Engineer: The target is a bacterial response regulator receiver domain-containing protein.

Target sequence: MDRTPLILLAERDPYAADFTEHFLRTEGYEVNRVLSAEDALTSAAENPPDVVVVDLLISGANGQRLCSQLLERTRAAVIAISSLASAEAAYSVGAAAFLQKPIEPLELVTEVQKMLNPDAPYPEGKQP

Starting nanobody binder, numbered sequentially: QVQLQESGGGLVQAGGSLRLSCAASGSISSNHARTWYRQAPGKQREWVATMLITGRAQYASSVEGRFTLSRDNAKNTVYLQMNSLKPEDTAVYYCNLGYGGRSYWGQGTQVTVSS

Predicted complex (target, then binder):
């Protein structure tokens, strides 16, 4: 019996979190959603995710540290997101991808899908 | 099992060009996000550029306009075209790929830009 992939979504803004969670669940993923860096680390330890989506502003100034900690403590790839143009910050701590808000849903799903299933066809033009 | 092989480094005069290649092989198909980093002696490794899975490229401000990413999915290879090279670009260039929750690194290729 195959296990449904688990996404940890670390996002403080409830509207952004609702939107992002909805798209991920529509694609068939399970989502654990947390509002703080501390809860993200606790959730990852209790329910190891396959991919983590982290808003770099989740704990104010510590989103980069959260990414580093998740990469050290789990097997999950980290996708960093932010309302700020923060690609350098994200990649300096080893994020696998950076996406600036507002998130384009197809782009996010494509990055997640390939991190979970490297042999899957590239889903061009597909929309939920 | 994934392996990355960088190539294309060398010695070049300032103002010159080099093209680096990052070929991926093993139990991986194609078009995963590929990231270039570089590390000069005594300095922290710094991000250079990322090719997202969708094909969209992102660049560090220090190289934007001079470096260009491209890819050949049939060869599972990402290229970094480096133009207008400066002595400050001297570093070992590393390719990185994230897959299955793991980070894979190549062994690096040396780029040396002389004045």
């Amino acid at each position: 019996m195959d296990r449904t992939p688990l996404i940890l979504l670390a996002e403080r803004d409830p509207y952004a979190a609702d939107f992002t969670e909805h798209f991920l669940r529509t694609e068939g993923y399970e989502v654990n959603r947390v509002l703080s860096a501390e809860d993200a680390l606790t959730s990852a330890a209790e329910n190891p995710p396959d991919v983590v989506v982290v808003d770099l502003l989740i704990s104010g100034a510590n989103g980069q540290r959260l990414c580093s900690q998740l990469l050290e403590r789990t097997r999950a790839a980290v996708i960093a997101i932010s309302s700020l143009a923060s690609a350098e910050a994200a990649y300096s701590v080893g994020a696998a991808a950076f996406l600036q808000k507002p998130i384009e849903p197809l782009e996010l799903v494509t990055e997640v899908q390939k991190m979970l299933n490297p042999d899957a066809p590239y889903p061009e033009g597909k929309q939920p | 099992q994934v392996q990355l092989q960088e190539s294309g480094g060398g010695l070049v005069q300032a103002g010159g060009s080099l093209r680096l290649s990052c070929a991926a092989s093993g139990s991986i198909s194609s078009n995963h996000a590929r990231t270039w980093y570089r590390q000069a002696p005594g300095k922290q490794r710094e991000w250079v550029a990322t090719m997202l899975i969708t094909g969209r490229a992102q660049y560090a401000s220090s190289v934007e306009g001079r470096f260009t990413l491209s890819r050949d999915n049939a060869k599972n290879t990402v290229y970094l075209q480096m133009n207008s090279l400066k002595p400050e670009d001297t570093a070992v260039y590393y390719c990185n790929l994230g897959y299955g929750g793991r980070s894979y690194w190549g062994q690096g290729t040396q780029v040396t830009v002389s004045s």

Analyst: All structures and binding effects here are computed predictions, not measurements.

Engineer: The first trial changes binder glutamine 58 to histidine. This CDR2 glutamine hydrogen-bonds to target Tyr91 and the Phe98 backbone. Is binding predicted to improve?

Analyst: No, it is predicted to fall sharply. No reliable complex emerges, perhaps because a rigid ring cannot reproduce the flexible amide's bonding.

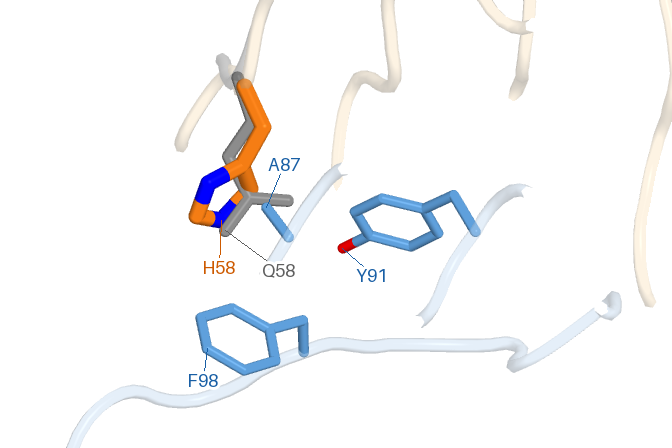
Glutamine 58 to histidine near Ala87, Tyr91 and Phe98, with the old side chain gray, the new one orange and target residues blue. Throughout, dashed lines are the polar contacts of just the one model drawn; the text follows the consensus of the predictions, so the two can differ.

Engineer: Binder glycine 100, in CDR3, grazes target Arg75 and Met115. Tighter or looser predicted binding after glycine 100 to aspartate?

Analyst: Much looser in the prediction, with no dependable pose. The loop may need glycine's flexibility or small size.

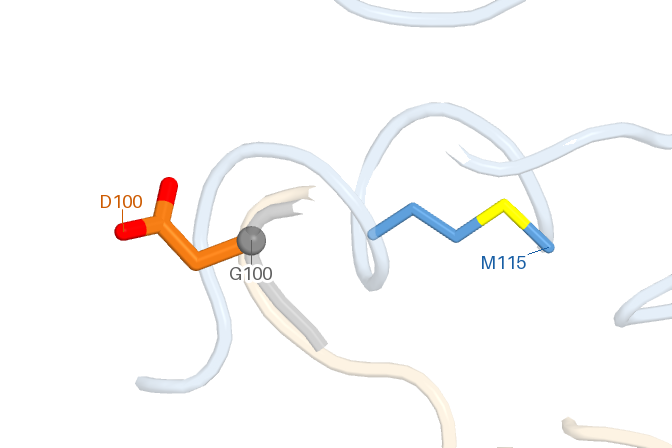
Glycine 100 to aspartate, overlaid on the earlier pose near target Met115.

Engineer: In the binder's CDR1, take histidine 32 to asparagine and alanine 33 to tyrosine. The histidine rests on target Pro118; the alanine skims Ala96 and Glu111. Improvement or regression?

Analyst: A predicted improvement, and the pair becomes the reference. Asn32 has no lasting contact, but Tyr33 lies against target Ala96, Ala97, Glu111 and Met115, hydrogen-bonding to Glu111. The ring plausibly fills spare room, though neither replacement is tested alone.

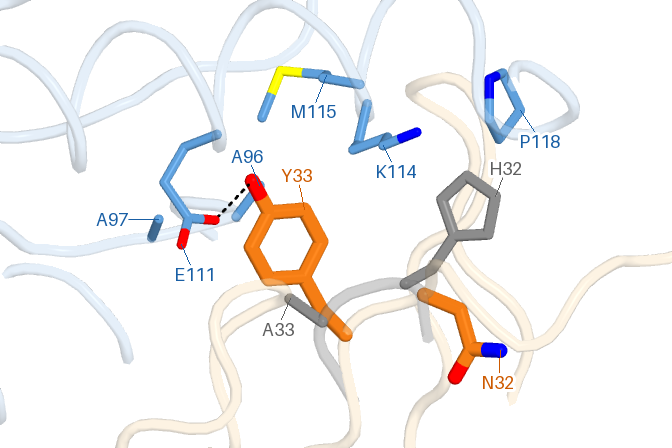
Histidine 32 to asparagine and alanine 33 to tyrosine, with target Ala96, Ala97, Glu111, Met115 and Pro118.

Engineer: Next, binder threonine 54 to isoleucine and glycine 101 to histidine. The threonine hydrogen-bonds to target Glu107 and Glu111 and touches Thr110; the glycine brushes Ala77 and Met115. Is weaker binding predicted?

Analyst: No, comparable binding is predicted, so the reference stays. Ile54 loses the hydroxyl's bonds but keeps its packing and backbone bond to target Glu111. His101 bonds to the target's Arg75 backbone, possibly compensating.

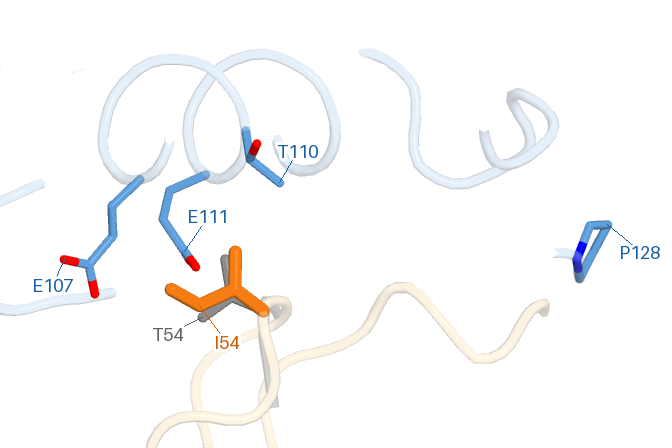
Threonine 54 to isoleucine beside target Glu107, Thr110 and Glu111.

Engineer: Binder isoleucine 53 leans on target Lys114, and arginine 56 forms a salt bridge with Glu107. With isoleucine 53 to alanine and arginine 56 to lysine, would predicted binding suffer?

Analyst: No, it is predicted to improve, making this the reference. Lys56 keeps the bridge, while Ala53 still touches target Lys114 and adds a backbone bond to Glu111. The binder shifts, bringing its Tyr33 against target Lys114. Less bulk may let it settle better, but the credit cannot be divided.

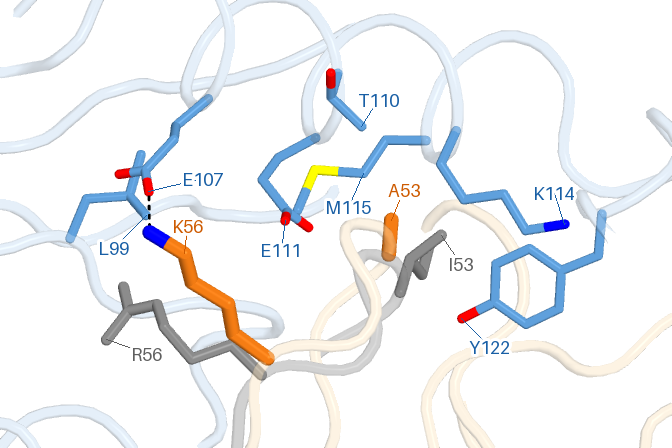
Isoleucine 53 to alanine and arginine 56 to lysine, with target Glu107, Glu111 and Lys114.

Engineer: Binder threonine 50 contacts target Tyr91, and glycine 101 lies lightly against Arg75 through Ala77. Do threonine 50 to serine and glycine 101 to alanine enhance modelled binding?

Analyst: No, predicted binding is essentially unaltered, and neither is kept. Ser50 still meets target Tyr91 and Ala101 touches Arg75, while binder Tyr99 loses target Asp119. Small gains and losses may cancel.

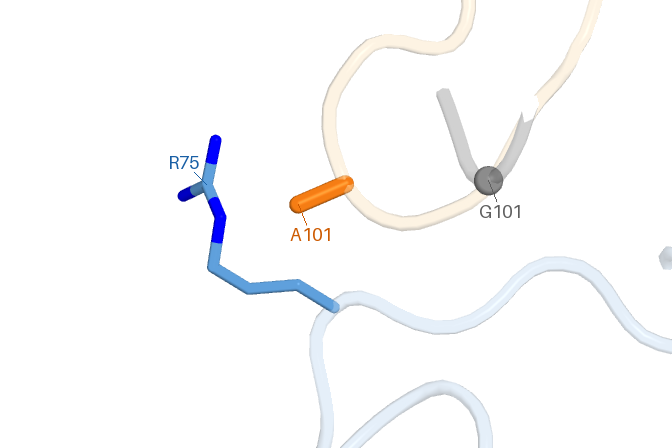
Glycine 101 to alanine near target Arg75, with the old binder overlaid on the new pose.

Engineer: Binder asparagine 32 only grazes target Lys114 and Pro118. Tighter or looser predicted binding after asparagine 32 to aspartate?

Analyst: Looser, by prediction, so asparagine stays. Asp32 forms no salt bridge with target Lys114, and the binder moves, pulling its Asn31 and Arg71 off target Tyr122. Negative charge may sit poorly near this largely acidic surface.

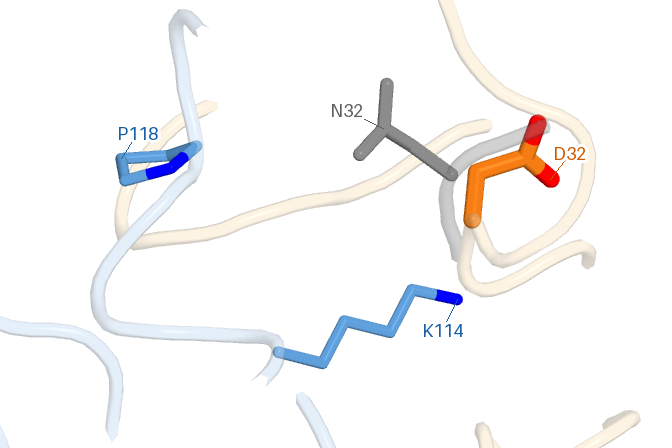
Asparagine 32 to aspartate near target Lys114 and Pro118.

Engineer: Now binder asparagine 31 to isoleucine and leucine 52 to threonine. The asparagine touches target Tyr122; the leucine sits against Ala97 and Glu111. Improvement or regression on the reference?

Analyst: A predicted regression. Ile31 only brushes target Pro118. Thr52 hydrogen-bonds to target Glu111, but the pose shifts and binder Tyr33 loses that glutamate. The new bond may come at the tyrosine's expense, though either replacement could be responsible.

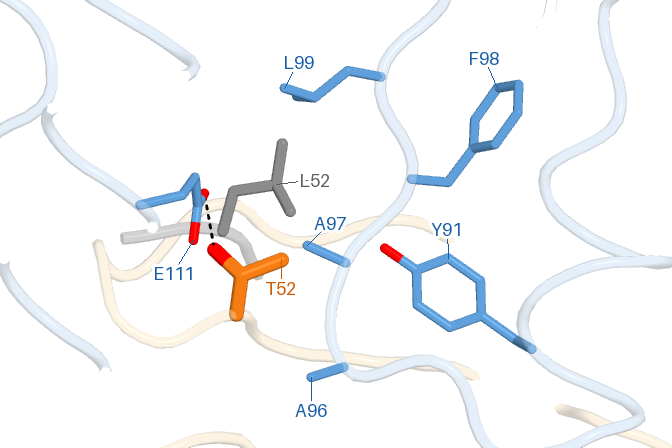
Leucine 52 to threonine, with target Tyr91, Ala97 and Glu111.

Engineer: Binder glycine 98, in CDR3, has no consistent target contact. Is weaker binding expected from glycine 98 to asparagine?

Analyst: No, better binding is expected, and this becomes the reference. Asn98 nestles against target Ala96, while binder Ser29 and Asn31 regain bonds to the target's Pro118 backbone. Binder Ala53 and Thr54 lose backbone bonds to target Glu111, but filling a gap with a modest polar side chain apparently outweighs that.

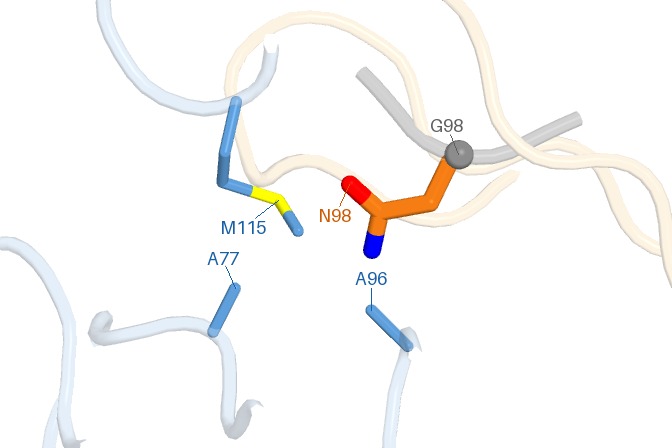
Glycine 98 to asparagine, with target Ala77, Ala96 and Met115.

Engineer: Binder leucine 52 covers target Ala97 and Glu111, and asparagine 98 meets Ala96. With leucine 52 to serine and asparagine 98 to leucine, would computed binding suffer?

Analyst: Yes, severely in the prediction. Ser52 trades packing for a hydrogen bond to target Glu111, Leu98 scarcely reaches Ala77 and Ala96, and binder Tyr33 leaves target Ala97. Poorer filling at either site could explain it.

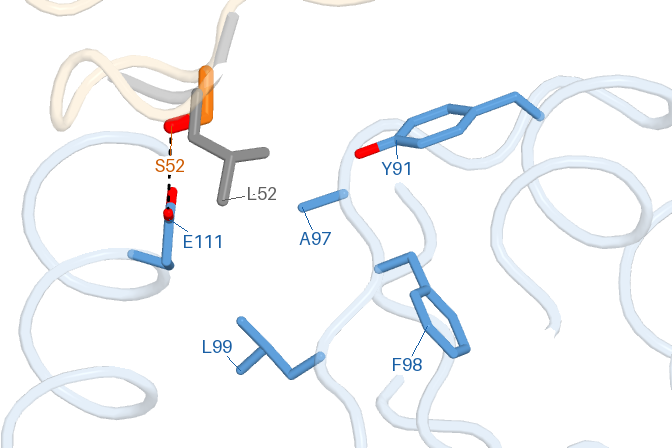
Leucine 52 to serine, with target Tyr91, Ala97 and Glu111.

Engineer: Does binder leucine 52 to phenylalanine, at that same spot against target Ala97 and Glu111, enhance predicted binding?

Analyst: No, predicted binding drops steeply, with no credible pose. The ring is probably too bulky. Alongside the threonine and serine variants, this suggests a space suited to leucine.

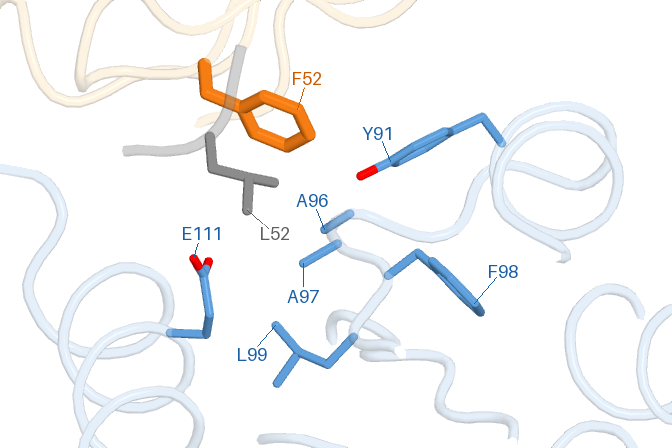
Leucine 52 to phenylalanine, with target Tyr91, Ala97 and Glu111.

Engineer: Consider binder glutamine 58 to asparagine and tyrosine 99 to glycine. The glutamine bonds to target Tyr91 and Phe98; the tyrosine rests on Pro118 and bonds to Asp119. Tighter or looser in the prediction?

Analyst: Far looser, as modelled, and no trustworthy complex forms. The shorter amide may fall short of its partners, and glycine removes the ring entirely. Either might suffice.

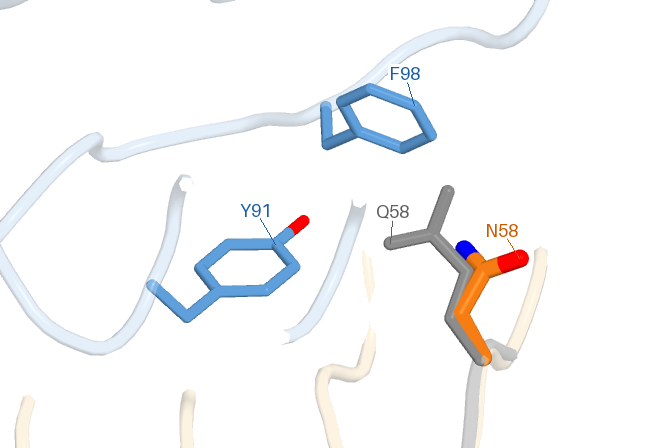
Glutamine 58 to asparagine, overlaid on the earlier pose near target Tyr91 and Phe98.

Engineer: What about binder glutamine 58 to histidine with serine 103 to threonine? The glutamine links target Tyr91 and Phe98; the serine has no stable contact. Improvement or regression?

Analyst: A predicted regression. Thr103 makes no stable contact either. His58 touches target Ala87, Tyr91 and Phe98 and bonds to Tyr91, but misses the Phe98 backbone bond. That bond may be why glutamine is favored.

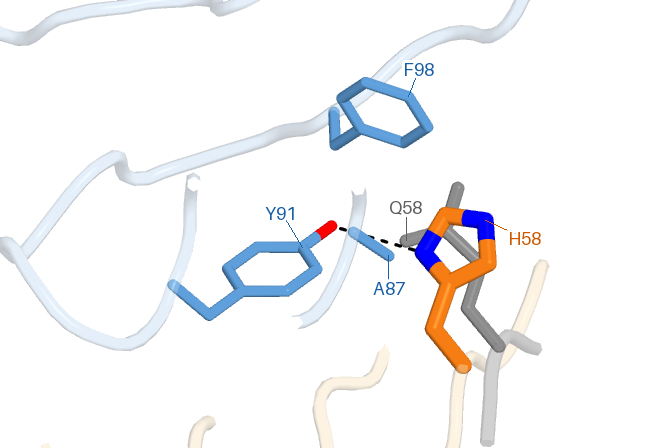
Glutamine 58 to histidine beside target Ala87, Tyr91 and Phe98.

Engineer: Take binder threonine 54 to isoleucine with tyrosine 99 to arginine. The threonine touches target Thr110 and Lys114 and bonds to Glu111; the tyrosine engages Pro118 and Asp119. Is weaker binding predicted?

Analyst: Yes, much weaker binding is predicted. Ile54 lies against target Glu107 and Thr110, and Arg99 forms a salt bridge with Asp119, but the pose shifts and binder Ser29 and Asn31 lose bonds to target Pro118 and Lys114, respectively. Isoleucine was tolerated earlier, which casts suspicion on arginine, though the background differs.

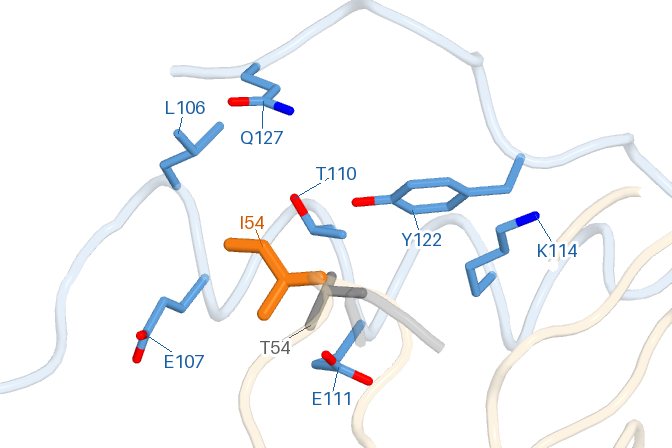
Threonine 54 to isoleucine, with target Glu107, Thr110, Glu111 and Lys114.

Engineer: Binder serine 29 bonds to the target's Pro118 backbone, and glycine 100 skims Met115 and Pro118. With serine 29 to proline and glycine 100 to serine, would modelled binding suffer?

Analyst: Yes, a large loss is predicted. Pro29 touches target Pro118 but cannot donate a hydrogen bond, and binder Asn31 loses that residue. Ser100 merely grazes target Met115. Both replacements restrict loop flexibility, which may contribute.

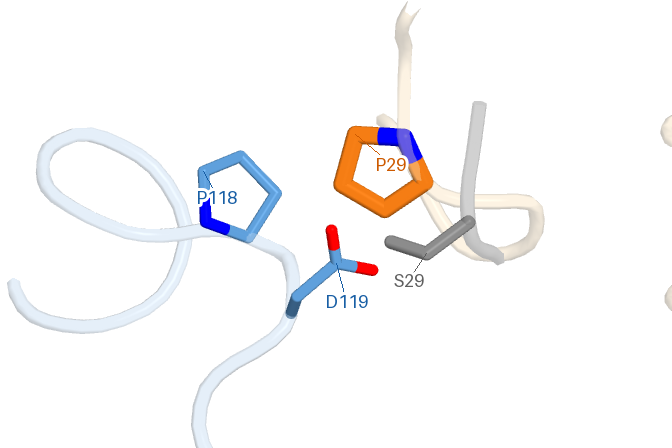
Serine 29 to proline beside target Pro118 and Asp119.

Engineer: Which design comes out best overall?

Analyst: The one carrying histidine 32 to asparagine, alanine 33 to tyrosine, isoleucine 53 to alanine, arginine 56 to lysine and glycine 98 to asparagine. It is predicted to bind far better than the start, with a confidently modelled interface.

Final sequence: QVQLQESGGGLVQAGGSLRLSCAASGSISSNNYRTWYRQAPGKQREWVATMLATGKAQYASSVEGRFTLSRDNAKNTVYLQMNSLKPEDTAVYYCNLNYGGRSYWGQGTQVTVSS

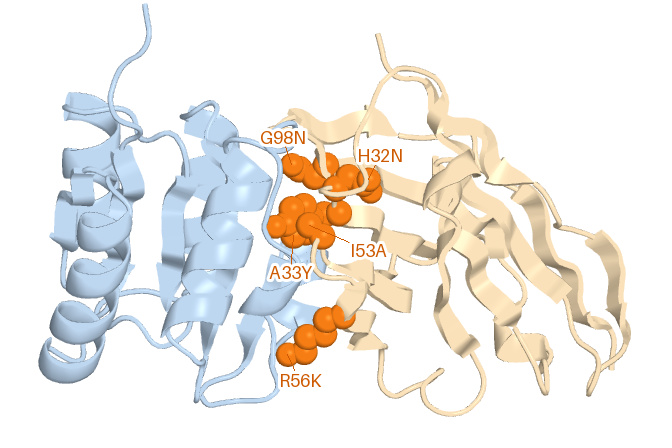
The final complex, with the target pale blue, the binder pale orange and changed side chains as orange spheres.

Engineer: What does this target want from a binder?

Analyst: The predictions favor tyrosine at binder position 33 and leucine at 52, covering target Ala97 and Glu111, with asparagine at 98 against Ala96. Binder Tyr37, Trp47 and Thr50 surround target Tyr91, while Gln58 bonds to it and the Phe98 backbone. Along the target's helix, they favor a small residue at binder 53, threonine at 54 and a positive charge at 56 facing Glu107. Binder Ser29, Asn31 and Tyr99 hold the target's Pro118 loop.

They disfavor resizing binder Leu52, replacing Gln58 or Gly100, and negative charge at 32. Variants lacking Ser29 or Tyr99 also fare poorly, though always with a second replacement. A new hydrogen bond or salt bridge is no guarantee of a predicted gain when neighboring contacts are lost.